Scientist: The target is an acyl carrier protein from Streptomyces: MEELRLLPEHERRELVETLVVEEFRSALFMTPQDEFPLDTGFLDMGLTSLRLSEVKLSLEKKLECEISTAALFGHPTAGQLIDHLCA

The starting binder is a nanobody: QVQLQESGGGLVQPGGSLRLSCTASESVRIVGPAGWYRQISGKERELVARISLLGTRIDYSDSVKGRFTITRDNTKNTVYLQMNSLKRGDTAVYYCNALVLIGDRLRGIWGQGTQVTVSS

In silico complex, binder last:
């Protein structure tokens, strides 16, 4: 977590966005050519609760932080989740 | 095992140009800011140029502004430094530094360095 906290806010956001998008792309089996929508709800993209749980755990490990279930369901799009993680 | 590999260093005359490359190995992904630092003999390592992950923020030391250009190609996991109008004072070992992901861990890592010598 120290490395992430030492980044300027803009650079931290770039890193968080990149990692979040990559995890959701993987969970949705998206190809590099697929456009990832930051404002579409996770359920609307077809993400199961199991896959969402897997994304949560992977992000917690990489970002070295806790992502509560309340934070995840309270921010049901990738854009909202990124905004929350960068706050 | 080399995680960041610099290349492109060498001997060049004053006024010449060189292009440095820094490529992360297959097991390592650059996921954050990256940059070039140099160590002039007898001095501390100093920043030369730094670029954010998406290229929206770029910082140069005053001594290289207008002469050096940093770029990156995230699809090739590579950072470049174009060095133009080289001066004898640019002689140094140039190091790549990047924030990377190794497995599930974020790490700031350094390359081994590449020598740039500006001499007639």

How does it sit?

Colleague: Against a largely helical surface rich in glutamate. Numbering sequentially along each chain, CDR1 reaches the target's Leu7, Glu11 and Glu22, and CDR2 gathers around its Glu14. CDR3 runs from its Glu3 and Leu15 to Lys61, Lys62 and Glu64. Every structure and every gain, loss or tie here is computed, not measured. Each trial mutates the parent, the best binder so far.

Scientist: In CDR2, Ser52 lies against target Glu11 and hydrogen-bonds to Glu14, which Leu54's backbone also bonds to. Do asparagine in place of Ser52 and histidine in place of Leu54 improve recognition?

Colleague: No, predicted recognition is about the same, so the parent stays. Asn52 keeps serine's contacts and His54 rests on Glu14, although binder positions 53, 54 and 56 lose their hydrogen bonds to it. The contacts don't explain why that costs so little.

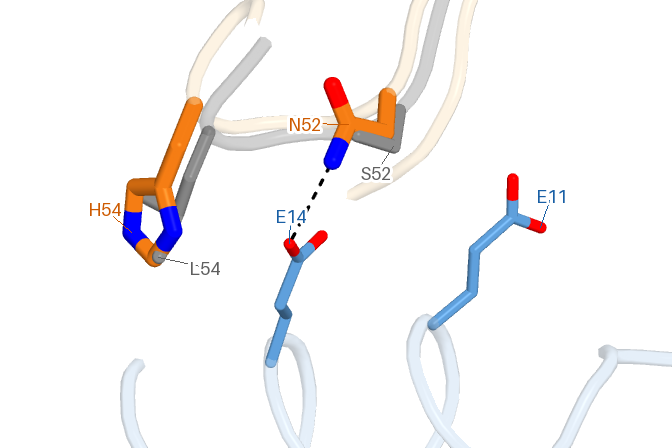
Asn52 and His54 near target Glu11 and Glu14, with old side chains gray, new ones orange and target residues blue. Each close-up shows one of several predicted models, with close polar atoms joined by dashes; the text follows the consensus of the predictions, so the two can differ.

Scientist: Thr56 in CDR2 hydrogen-bonds to target His10 and Glu14. Does tryptophan in place of Thr56 hurt binding?

Colleague: Yes, it hurts predicted binding badly, and no reliable pose emerges. The large indole probably cannot fit so close to the helix.

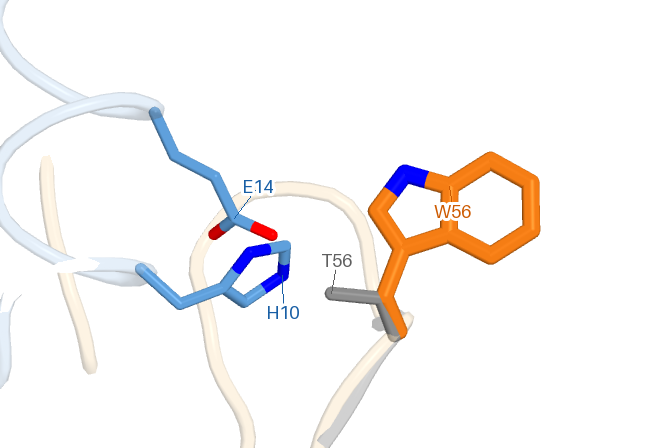
Tryptophan in place of Thr56, with target His10 and Glu14.

Scientist: Gly108 in CDR3 makes a backbone hydrogen bond to target Glu3. Is binding enhanced by leucine in place of Gly108?

Colleague: No, it is predicted to be greatly diminished, with no dependable placement. A branched, greasy side chain may be a poor neighbor for that carboxylate.

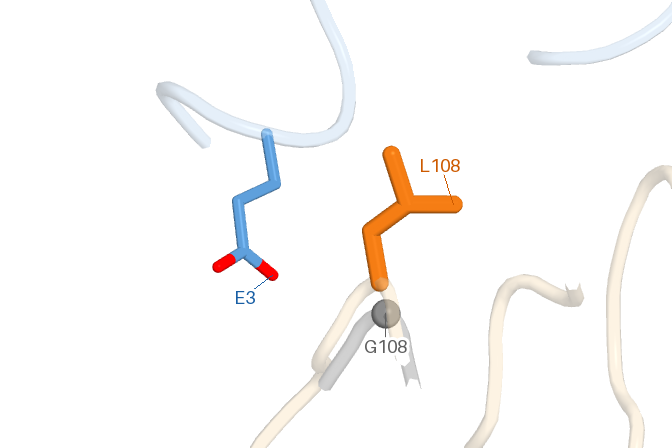
Leucine in place of Gly108, with target Glu3.

Scientist: Pro33 in CDR1 sits against target Leu7 and Glu11. With phenylalanine in place of Pro33, does the binder lose or gain affinity?

Colleague: It loses a great deal of predicted affinity, and its position becomes uncertain. Proline is compact and restrains the backbone, so an aromatic ring could both crowd the target and loosen the loop.

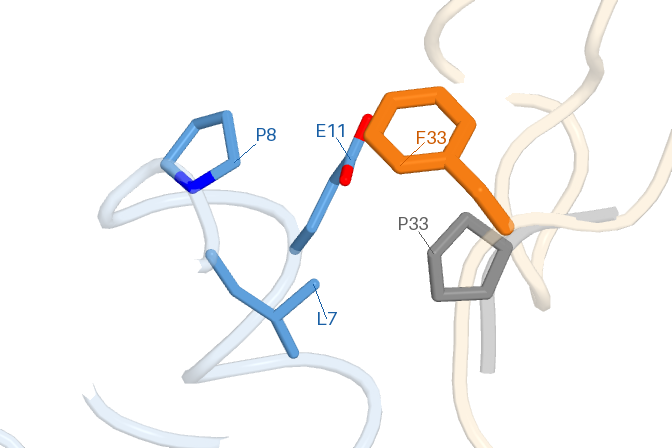
Phenylalanine in place of Pro33, overlaid on the parent's pose, with target Leu7, Pro8 and Glu11.

Scientist: Arg29 in CDR1 forms a salt bridge with target Glu22. Is tryptophan in place of Arg29 tolerated without loss of affinity?

Colleague: No, predicted affinity falls, and there is no trustworthy pose. Tryptophan has no charge to offer Glu22, which is the likely cost.

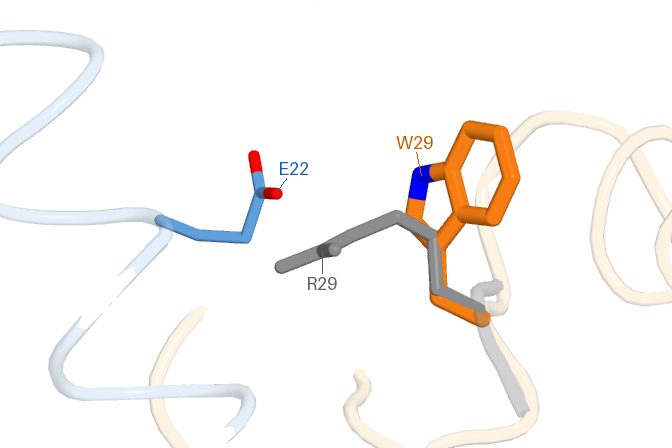
Tryptophan in place of Arg29, with target Glu22.

Scientist: Back to Ser52, beside target Glu11 and bonded to Glu14. Should I expect isoleucine in place of Ser52 to leave binding intact, or change it?

Colleague: Expect a change, much for the worse, with no settled pose. Serine and asparagine can both donate a hydrogen bond to Glu14, whereas isoleucine presumably just pushes hydrocarbon between two acids.

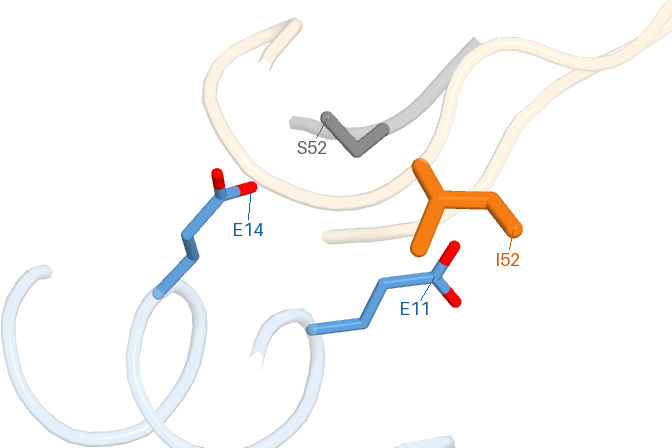
Isoleucine in place of Ser52, overlaid on the parent's pose, with target Glu11 and Glu14.

Scientist: Leu53 in CDR2 leans on target Thr18, and its backbone bonds to Glu14. Does alanine in place of Leu53 improve recognition?

Colleague: Yes, predicted recognition improves greatly, and this becomes the parent. Ala53 keeps the backbone bond and nestles against Glu14. The binder's Val31 now reaches target Leu19, Leu54 reaches Glu17 and Thr56 presses on Glu14, though Arg105 loses its salt bridge to Glu64. Leucine may have been propping the loops away from the helix.

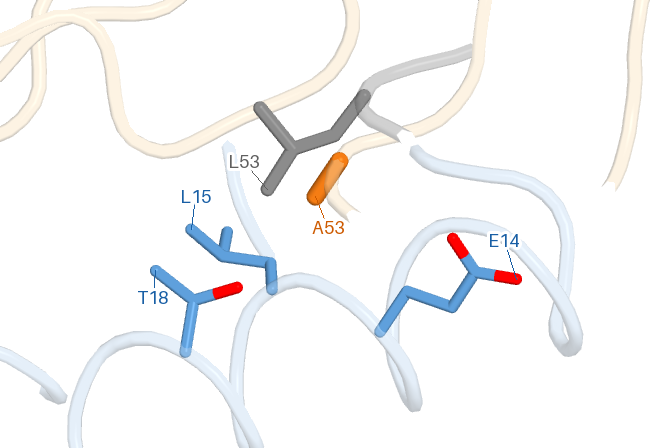
Alanine in place of Leu53, with target Glu14, Leu15 and Thr18.

Scientist: Thr56 now both touches and hydrogen-bonds to target Glu14. Does alanine in place of Thr56 hurt binding?

Colleague: No, predicted binding is essentially unchanged, and the parent keeps threonine. Ala56 only grazes Glu14, but the binder's Gly55 gains a backbone bond to it, while several packing contacts come and go. The hydroxyl seems dispensable, so tryptophan's problem was probably size.

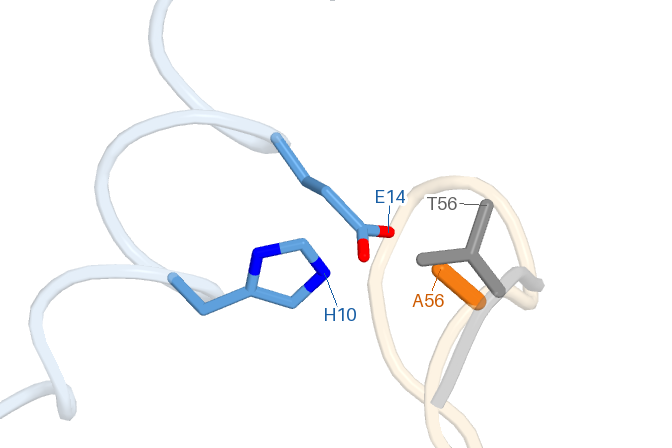
Alanine in place of Thr56, with target His10 and Glu14.

Scientist: Pro33 still rests on target Leu7 and Glu11. Is binding enhanced by leucine in place of Pro33?

Colleague: No, it is sharply diminished in the prediction, and the pose is unreliable. As with phenylalanine, a larger hydrophobic group apparently cannot replace proline's compact shape.

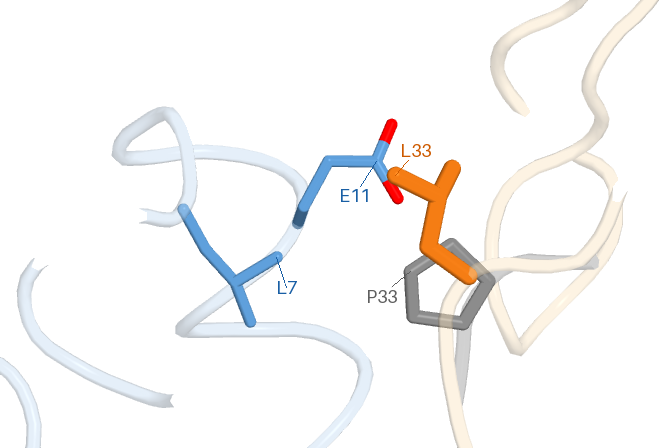
Leucine in place of Pro33, with target Leu7 and Glu11.

Scientist: Arg29 pairs with target Glu22, and Leu101 in CDR3 lies against target Leu19 and Lys62. With leucine in place of Arg29 and arginine in place of Leu101, is affinity lost or gained?

Colleague: Predicted affinity drops steeply, with no convincing pose. Leu29 cannot form the salt bridge, and Arg101 would put positive charge near Lys62. Either could be responsible, and this trial cannot separate them.

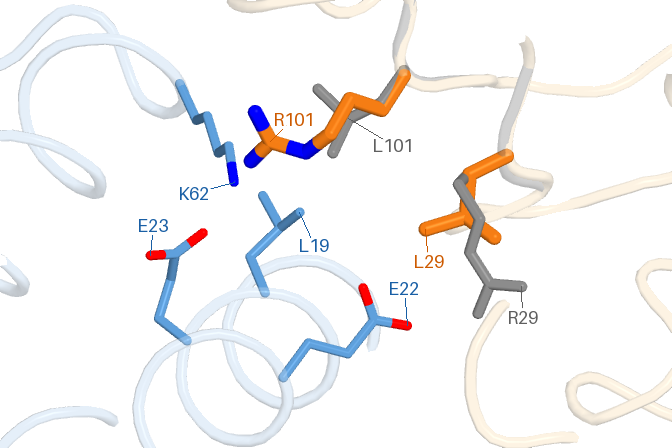
Leu29 and Arg101, overlaid on the parent's pose, with target Leu19, Glu22, Glu23 and Lys62.

Scientist: Ala53 touches target Glu14 and bonds to it through the backbone. Is asparagine in place of Ala53 tolerated without loss of affinity?

Colleague: No, some predicted affinity is lost. Asn53 keeps the backbone bond and adds a hydrogen bond to target Thr18, but the binder's Leu54 leaves Glu17 and Leu101 leaves Leu19. A close fit seems to be worth more here than the extra bond.

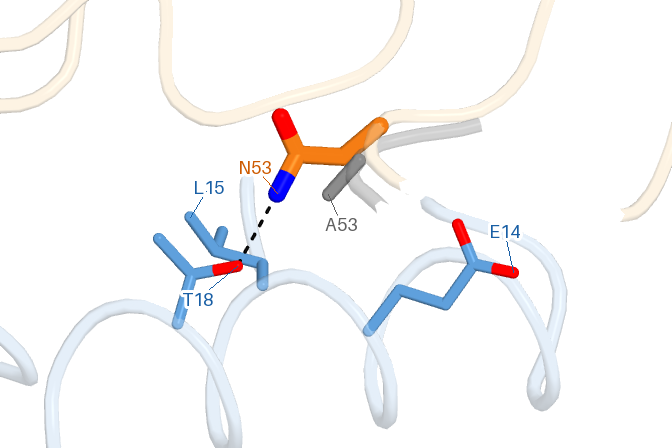
Asparagine in place of Ala53, with target Glu14, Leu15 and Thr18.

Scientist: Leu106 in CDR3 meets target Leu15. Should I expect tyrosine in place of Leu106 to leave binding intact, or change it?

Colleague: Expect it to become far weaker, with no clear placement. Two leucines make a good nonpolar match, and tyrosine's longer, hydroxyl-tipped ring probably overfills the space.

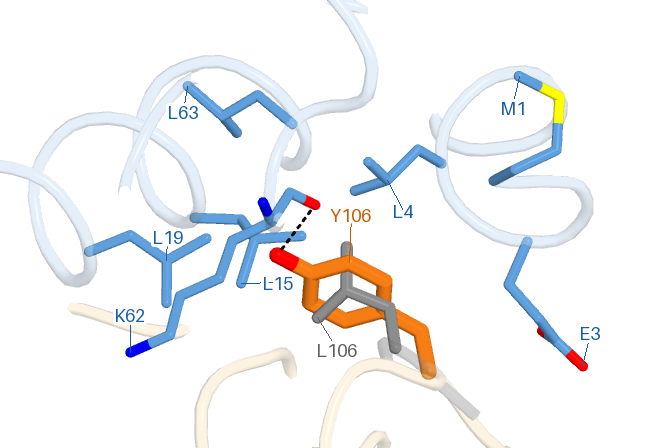
Tyrosine in place of Leu106, with target residues including Leu4, Leu15, Leu19 and Leu63.

Scientist: Returning to Ala53, against target Glu14, does lysine in place of Ala53 improve recognition?

Colleague: No, predicted recognition worsens greatly, and no firm pose is found. Positive charge might seem suited to this acidic helix, but leucine, asparagine and lysine all trail alanine, which suggests room is the limit.

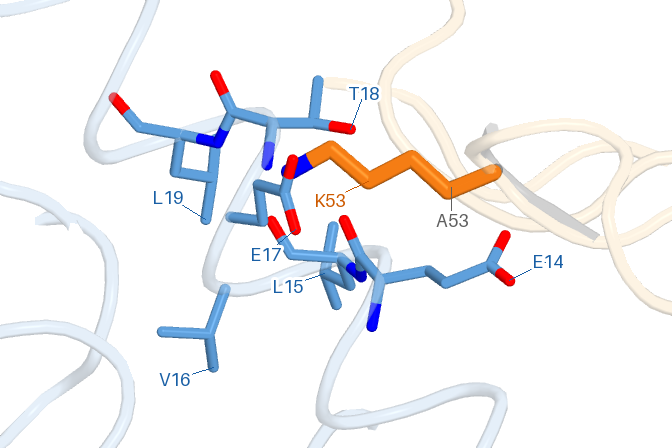
Lysine in place of Ala53, overlaid on the parent's pose, with target Glu14 through Leu19.

Scientist: Arg50 in CDR2 forms a salt bridge with target Glu11. Does asparagine in place of Arg50 hurt binding?

Colleague: Yes, it hurts predicted binding severely. Asn50 hardly reaches Glu11, so arginine's length and charge both appear to matter.

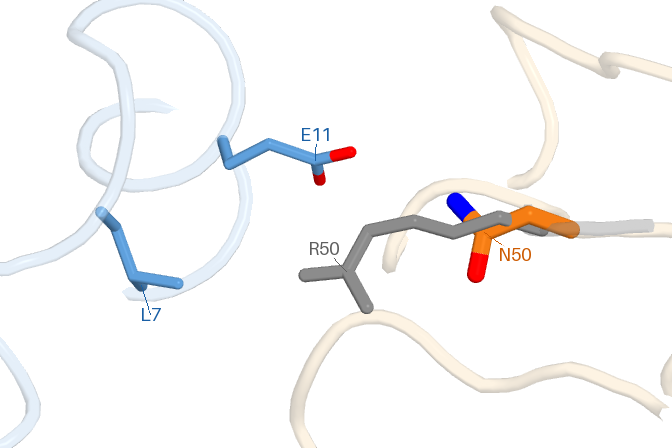
Asparagine in place of Arg50, with target Leu7 and Glu11.

Scientist: In the parent's CDR3, Leu99 rests on target Glu3, and Gly108 just brushes it. Is binding enhanced by phenylalanine in place of Leu99 together with asparagine in place of Gly108?

Colleague: Yes, predicted binding is enhanced, and both mutations pass into the new parent. Phe99 covers target Glu3 and Leu7, while Asn108 lies against Glu3 and bonds to it through the backbone. The binder's Pro33 gains contact with Leu15, Arg50 presses on Glu11, and Arg105 regains its salt bridge to Glu64. The ring may fill space better, and asparagine may suit an acidic neighbor better than leucine did, but neither can be credited alone.

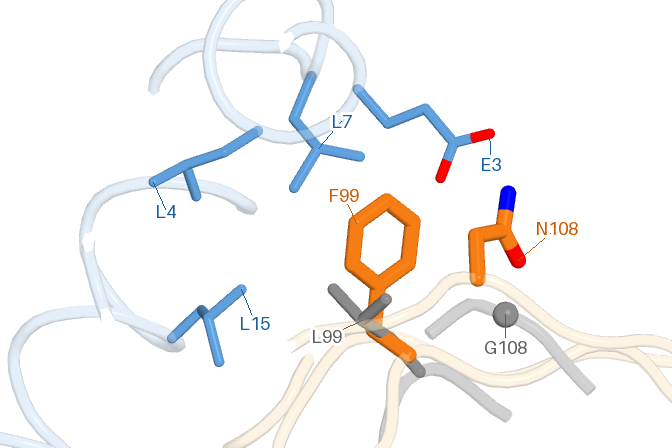
Phe99 and Asn108, with target Glu3, Leu4, Leu7 and Leu15.

Scientist: Asp104 in CDR3 touches target Lys61 and Lys62, forming a salt bridge with Lys61. With glutamate in place of Asp104, is affinity lost or gained?

Colleague: Neither, by the prediction, so aspartate stays. Glu104 keeps the salt bridge and the contact with Lys62. Flexible lysines can probably accommodate either length of acid.

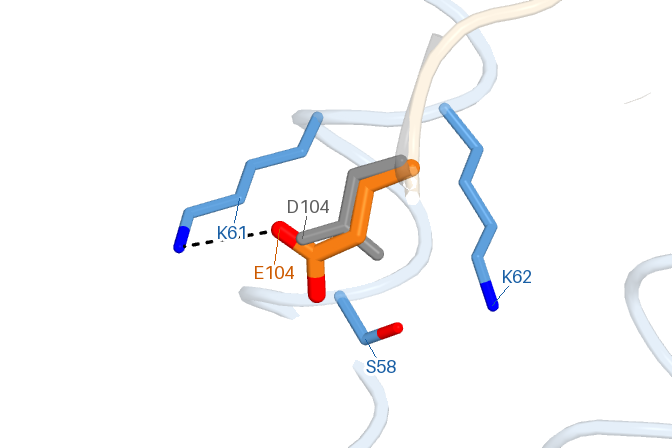
Glutamate in place of Asp104, with target Ser58, Lys61 and Lys62.

Scientist: In this parent, Ala53 still touches and bonds to target Glu14. Is lysine in place of Ala53 tolerated here without loss of affinity?

Colleague: No, the predicted loss is again large. Lys53 keeps the backbone bond but no longer packs against Glu14. The binder's Ser52 loses its bond to Glu14, and Pro33 and Arg50 lose packing against Leu15 and Glu11. The long side chain seems to disturb the surrounding fit.

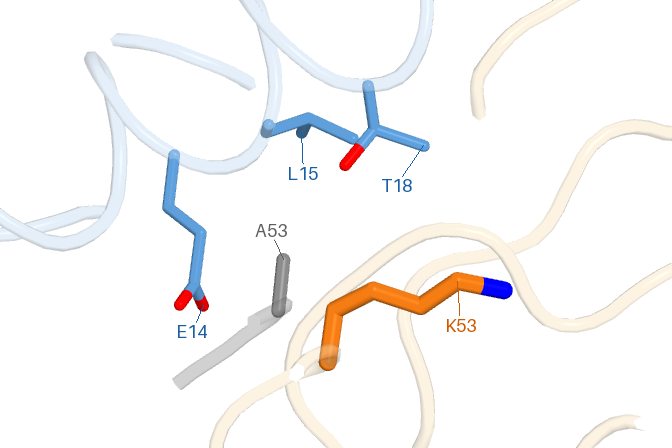
Lysine in place of Ala53, with target Glu14, Leu15 and Thr18.

Scientist: Val31 in CDR1 sits on target Leu15 and Leu19. Should I expect tyrosine in place of Val31 to leave binding intact, or change it?

Colleague: Expect a large change for the worse. Tyr31 touches target Thr18, Leu19 and Glu22 and hydrogen-bonds to Glu22, but it leaves Leu15. The binder's Pro33 also loses Leu15, and Leu101 loses Leu19. The new bond probably cannot repay the disrupted hydrophobic packing.

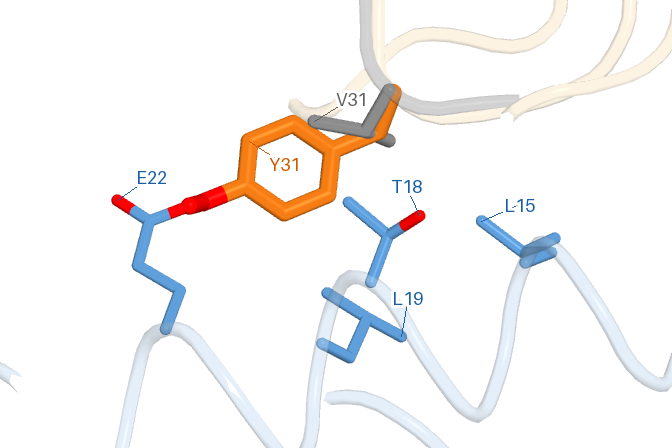
Tyrosine in place of Val31, with target Leu15, Thr18, Leu19 and Glu22.

Scientist: Which design comes out best overall?

Colleague: The one carrying Ala53, Phe99 and Asn108. It is predicted to bind far better than the start, although its modelled interface is only moderately certain. Its sequence is: QVQLQESGGGLVQPGGSLRLSCTASESVRIVGPAGWYRQISGKERELVARISALGTRIDYSDSVKGRFTITRDNTKNTVYLQMNSLKRGDTAVYYCNAFVLIGDRLRNIWGQGTQVTVSS

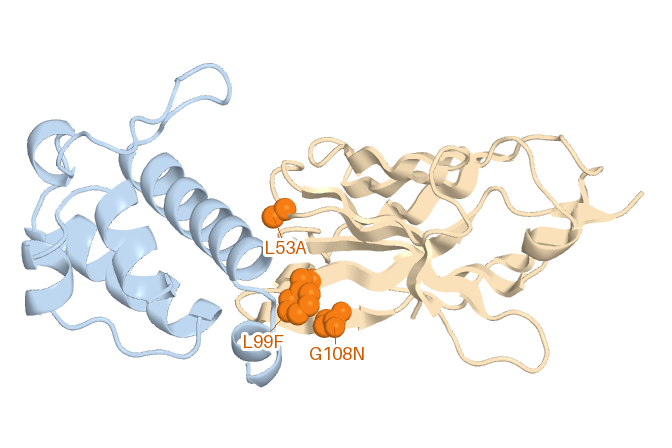
The final complex, target pale blue and binder pale orange, with side chains that differ from the start as orange spheres.

Scientist: So what does this target want from a binder?

Colleague: The predictions favor a snug nonpolar center with matching charges around it. The binder's Val31, Pro33, Leu101 and Leu106 cover the target's Leu7, Leu15 and Leu19, and larger replacements at 31, 33 and 106 fare poorly. Phe99 with Asn108 is favored as a pair near target Glu3.

Around target Glu14, they favor a close-lying CDR2, with alanine at 53, a small hydrogen-bond donor at 52 and something small at 56. They also favor Arg50 facing target Glu11 and Arg29 facing Glu22, while either acid at 104 serves for Lys61.

What they disfavor is giving up those arginines, putting greasy side chains at 52 or 108, and adding bulk where the fit is already close, even when it brings a new hydrogen bond or a complementary charge.